Substitutions in a minibinder against a Nocardiopsaceae tetratricopeptide repeat protein

The binder covered a mostly helical surface of a tetratricopeptide repeat protein from Nocardiopsaceae, where exposed nonpolar side chains lay among charged ones. The starting design had 71 residues and met this surface with two helices. All structures and effects were computed, by comparing predicted interfaces, and none was measured.

Target sequence, possibly one domain of the protein: MTEQHSEDCEAPRIPRPAATPEALPKAVSRITPSRLKEFDRRLVEACTEALELQRLSPLHLFCFSWAHFIEIERHPATARRLAELENMVGTGHPDTRSAVQEISRILRETDAALGR

Starting binder, the first running best: NAKEIVKILKKIIKFLEKRAYELIDEIDEAEEDDDDDEEIEELEEELNITLDALFFAQRIANALEKQLKKQ

Substitutions always refer to the binder.

1. D25N+F55K+L64W. In binder helix 1, D25 lay against target R55 and hydrogen-bonded to S57. In helix 2, F55 rested on target S65, H68 and D111, while L64 grazed target V89 and G90. Predicted affinity was far lower than for the running best, and the mutant could not be placed reliably on the target. Trading a buried-looking aromatic contact for a charged lysine was a plausible cause, although the three substitutions were not separated.

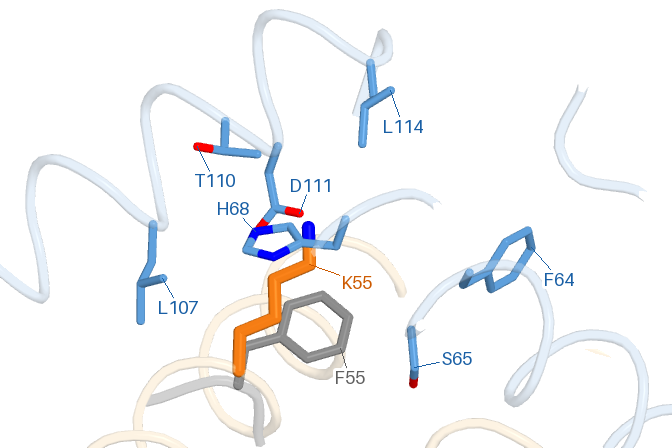
F55K laid onto the earlier design's pose near target F64, S65, H68 and D111, with the old side chain gray, the new one orange and target residues blue. These views use one predicted model apiece and draw its polar contacts as dashes; the text counts only contacts that most of the models share.

2. I24V+F55Y+A63V. Binder I24 sat against target S57, H60, L61 and F64, F55 against S65, H68 and D111, and A63 against E86. This mutant was a much poorer predicted binder. The shorter V24 no longer reached target L61 or F64, and Y55 hydrogen-bonded to the backbone of target F64 but left D111. V63 kept the contact with E86, while binder F56 lost target S104 and binder Q67 lost T91. The new hydrogen bond apparently did not make up for the looser packing.

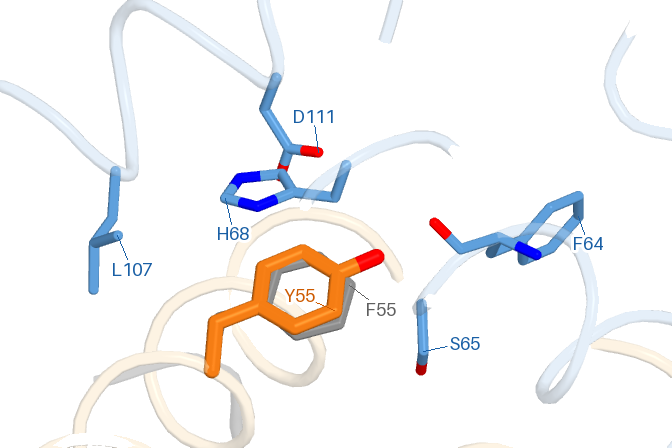
F55Y with target F64, S65, H68, L107 and D111.

3. L64F. Binder L64 made only glancing contact with target V89 and G90. Predicted affinity was essentially unchanged, and the running best stayed. The phenylalanine settled more fully against both residues, which suggested that extra contact at this edge was worth little.

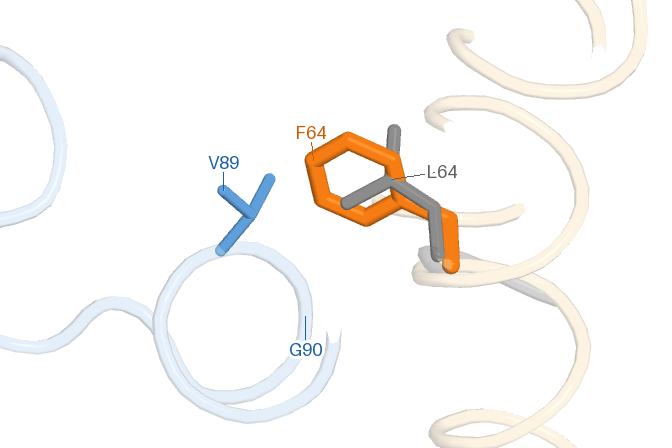
L64F beside target V89 and G90.

4. E17L+D52R+R59M. Binder E17 touched target L61, and D52 lay near the like charge of target D111. Binder R59 ran along target L82 and L107 and formed a salt bridge with E86. Together the substitutions were expected to hurt binding severely, and no dependable bound structure emerged. Methionine could not have kept that salt bridge, and R52 may have been repelled by nearby target R108, but neither effect was isolated.

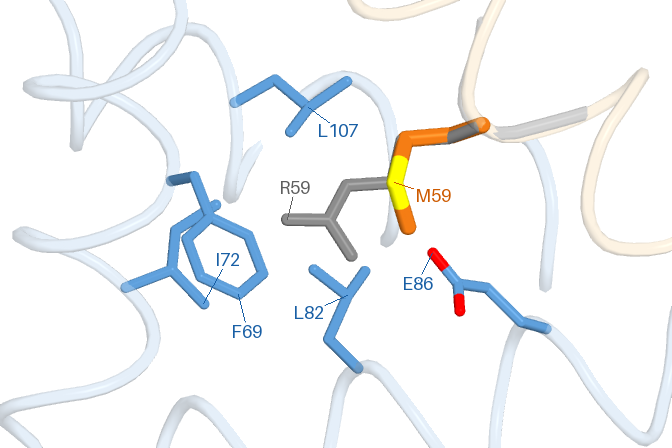
R59M laid onto the earlier design's pose, with target F69, I72, L82, E86 and L107.

5. E17K+D25I+N48D. Binder E17 contacted target L61, D25 met R55 and hydrogen-bonded to S57, and N48 leaned on target R116. The combination was predicted to diminish binding. K17 still touched L61, and I25 touched R55 and S57 without the side-chain hydrogen bond. Target R116 gained salt bridges from binder D48 and E44 and a contact with L47, and the backbone of binder Y21 bonded to S57. However, binder F56 lost target L107. The gains may have been outweighed by that loss, or by removing an acid beside target R55.

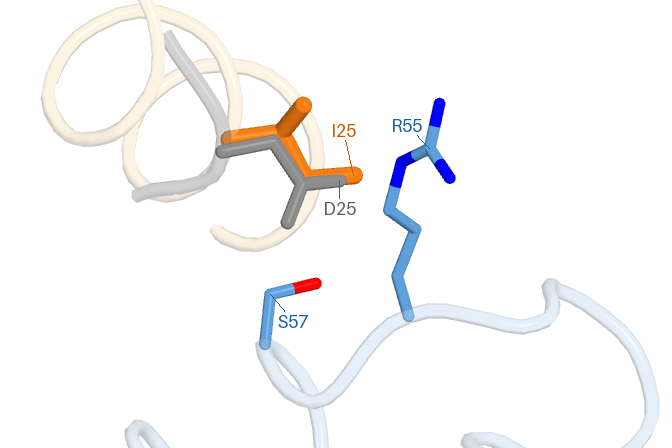
D25I next to target R55 and S57.

6. E17D+D52E+L64V. Binder E17 lay on target L61, D52 was close to D111, and L64 brushed V89 and G90. Predicted affinity fell sharply, and the model found no trustworthy placement. The earlier contacts did not explain so large an effect from such conservative changes.

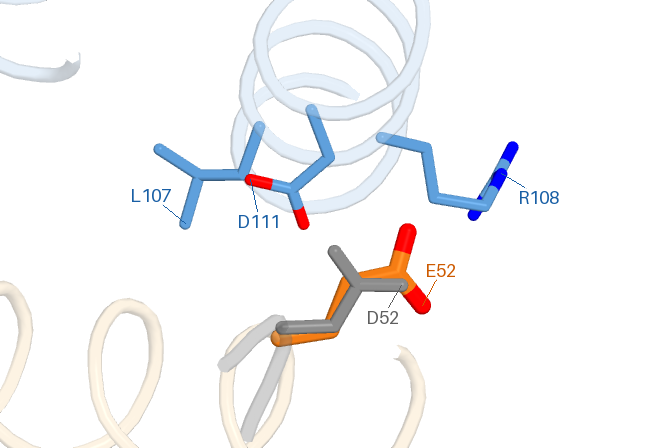
D52E near target L107, R108 and D111.

7. I24M+L47R+F56A. Binder I24 contacted target S57, H60, L61 and F64, and L47 only just reached F64. Binder F56 covered target V100, I103, S104 and L107. The mutant was about as good a predicted binder as the running best and was not carried forward. M24 kept the isoleucine's partners and R47 lay against target F64, whereas A56 merely skimmed S104 and L107. Binder D28 gained a hydrogen bond to target H60, binder L51 reached F64, binder I60 shifted from V89 to V100, and binder A20 left L61. Gains and losses may have cancelled, and a ring at position 56 did not appear essential.

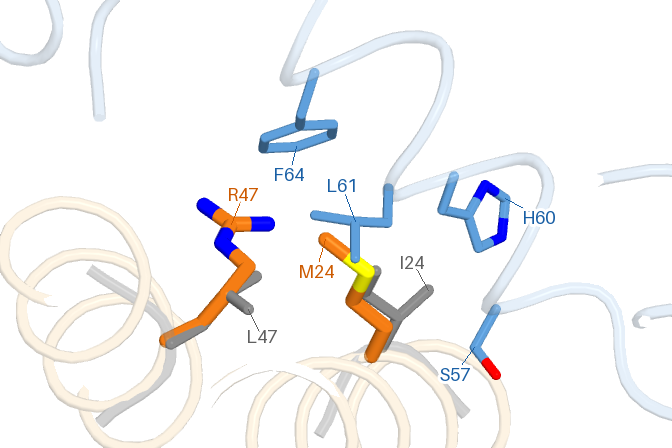
I24M and L47R with target S57, H60, L61 and F64.

8. Y21D. Binder Y21, in helix 1, spread over target E49, L53, S57, P58 and L61 and hydrogen-bonded to E49. The substitution was predicted to diminish binding greatly, leaving the bound arrangement uncertain. Aspartate was probably too short to cover this patch, and it would have brought a negative charge toward target E49.

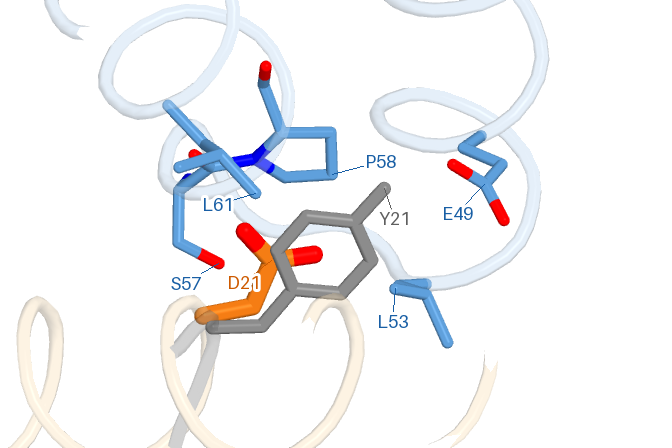
Y21D laid onto the earlier design's pose, with target E49, L53, S57, P58 and L61.

9. Y21K. This replaced the same tyrosine, with its hydrogen bond to target E49 and its contacts from L53 to L61. Predicted affinity held about level, so the tyrosine was retained. K21 formed a salt bridge with E49 and still lay along S57, P58 and L61, though it missed L53, and binder L54 lost target L61. Taken with Y21D, this suggested that the site needed a long side chain with a tip compatible with glutamate.

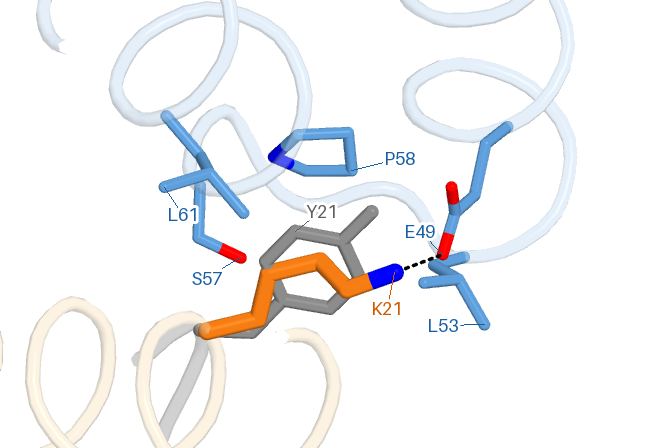
Y21K with target E49, L53, S57, P58 and L61.

10. D28H. Binder D28, in helix 1, lightly touched target H60. The change was expected neither to help nor to hurt appreciably, and it was not kept. H28 made no persistent contact with the target, consistent with a peripheral position.

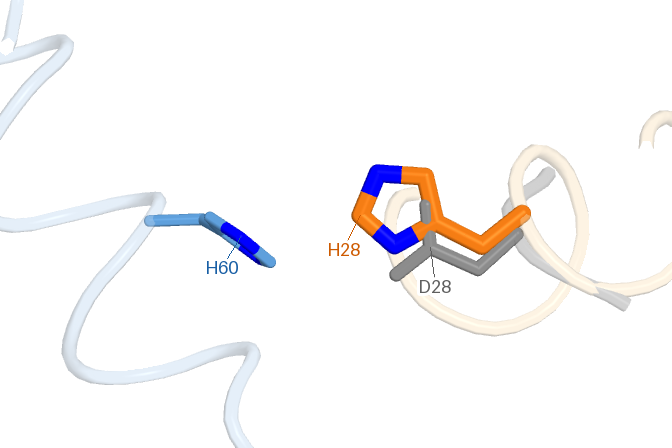
D28H near target H60.

11. F56L. Binder F56 occupied the largely nonpolar patch of target V100, I103, S104 and L107. Predicted affinity was higher, and this mutant became the running best. Leucine kept all of those partners, and binder K18 gained a salt bridge with target E49. A smaller hydrophobic side chain may have let the helices seat more comfortably while still covering the patch, which alanine had hardly reached.

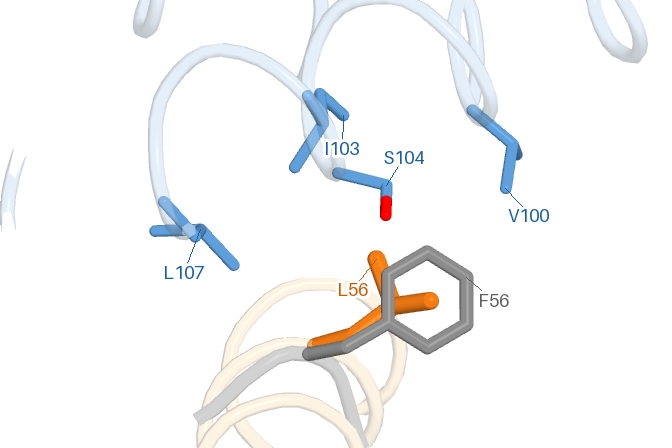
F56L against target V100, I103, S104 and L107.

12. I24N+D52F+L56M. In the new running best, binder I24 touched target S57, H60 and L61, D52 lay against R108 and near D111, and L56 covered V100, I103, S104 and L107. The result was a far poorer predicted binder with no well-defined placement. A polar asparagine beside target L61 and the loss of an acid beside R108 were both possible causes, and the share of L56M was unknown.

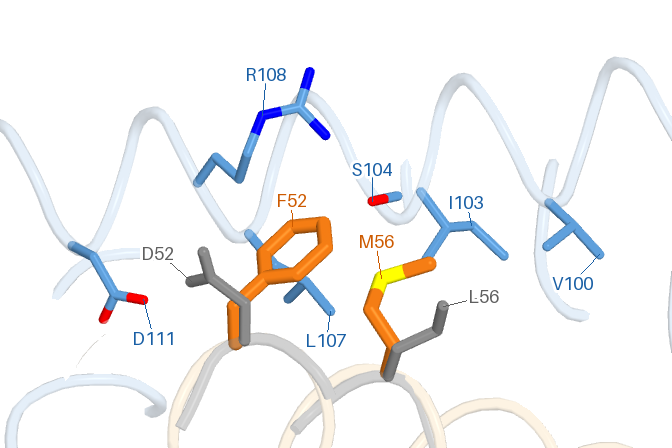
L56M and D52F laid onto the earlier design's pose, with target V100, I103, S104, L107, R108 and D111.

13. I24V+N48D+A63M. Binder I24 rested on target S57, H60 and L61, N48 hydrogen-bonded to both the backbone and side chain of R116, and A63 touched E86. These changes were expected to hurt badly, and the complex could not be modelled with confidence. Like mutant 2, this one shortened position 24 and enlarged position 63, so either could have been responsible. Aspartate at 48 also lacked the amide hydrogen-bond donor of asparagine.

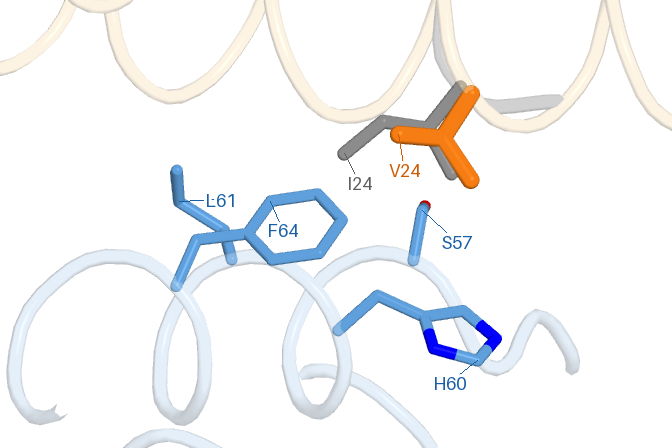
I24V laid onto the earlier design's pose, with target S57, H60, L61 and F64.

14. E44V. Binder E44, in helix 2, formed a salt bridge with target R116. Predicted affinity scarcely moved, and the running best stood. V44 made no lasting target contact. Binder N48 also lost a hydrogen bond to R116, D52 left target R108, and L56 left V100. The salt bridge seemed dispensable, perhaps because it involved the flexible end of the target chain.

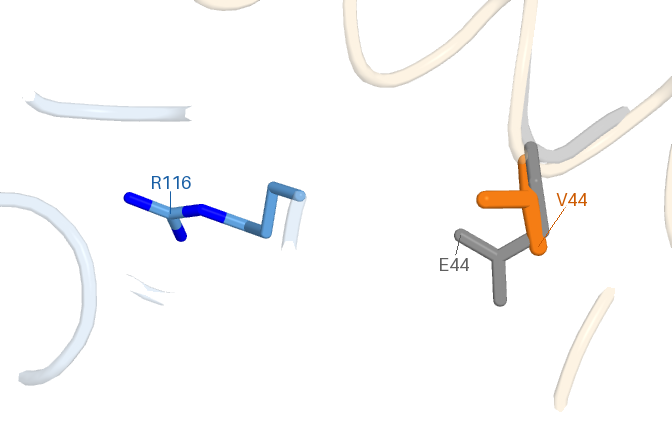
E44V near target R116.

15. E29D+K66R+Q67A. Binder E29, in helix 1, formed a salt bridge with target R55. In helix 2, K66 had no regular partner and Q67 lay against target G90 and T91. The set was predicted to boost binding and became the running best, with F56L retained. D29 kept the bridge to R55, R66 formed a new one with target E86, and A67 touched only G90. Binder L47 also reached target R116. The added pairing with E86 was a likely contributor, but no substitution was tested alone.

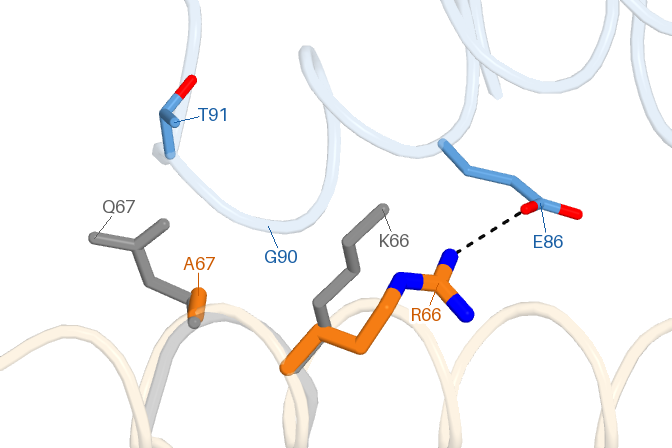
Q67A and K66R with target E86, G90 and T91.

16. F55N. Binder F55 was in contact with target F64, S65, H68 and D111. Predicted affinity was much lower. N55 made only a hydrogen bond to H68, and binder E44, L47 and N48 each lost an interaction with target R116. The phenyl ring probably anchored helix 2 in a way a small polar group could not, in keeping with the poor predictions for the mutants containing F55K or F55Y.

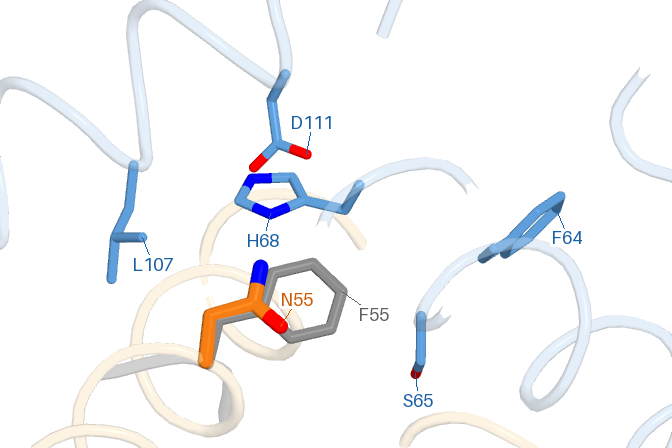
F55N with target F64, S65, H68, L107 and D111.

The best design overall was mutant 15, which carried E29D+F56L+K66R+Q67A and was a far better predicted binder than the start, with a confidently modelled interface.

Final binder: NAKEIVKILKKIIKFLEKRAYELIDEIDDAEEDDDDDEEIEELEEELNITLDALFLAQRIANALERALKKQ

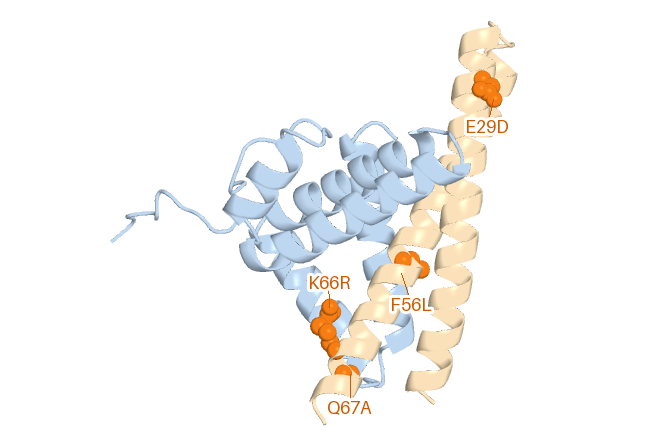
The whole final complex, with the target pale blue, the binder pale orange and side chains that differ from the start as orange spheres.

The predictions favored an interface carried by binder positions 21, 55 and 56. Position 21 suited a long side chain, tyrosine or lysine, that could cover target P58 and L61 and pair with E49. Position 55 suited phenylalanine against target F64, S65 and H68, and position 56 did best with leucine against V100, I103, S104 and L107. On weaker evidence from combined substitutions, position 24 favored a hydrophobic residue large enough to reach target L61, such as isoleucine or methionine.

Around this core, the best prediction used complementary charges: binder D25 and D29 at target R55, D52 at R108, and R59 and R66 at E86. Binder N48 hydrogen-bonded to target R116, while the substitutions tested alone at positions 28, 44 and 64 mattered little. The predictions argued most clearly against aspartate at 21 and asparagine at 55. More tentatively, they disfavored other polar groups at 55, shortening 24, enlarging 63, and giving up the charges at 25, 52 or 59.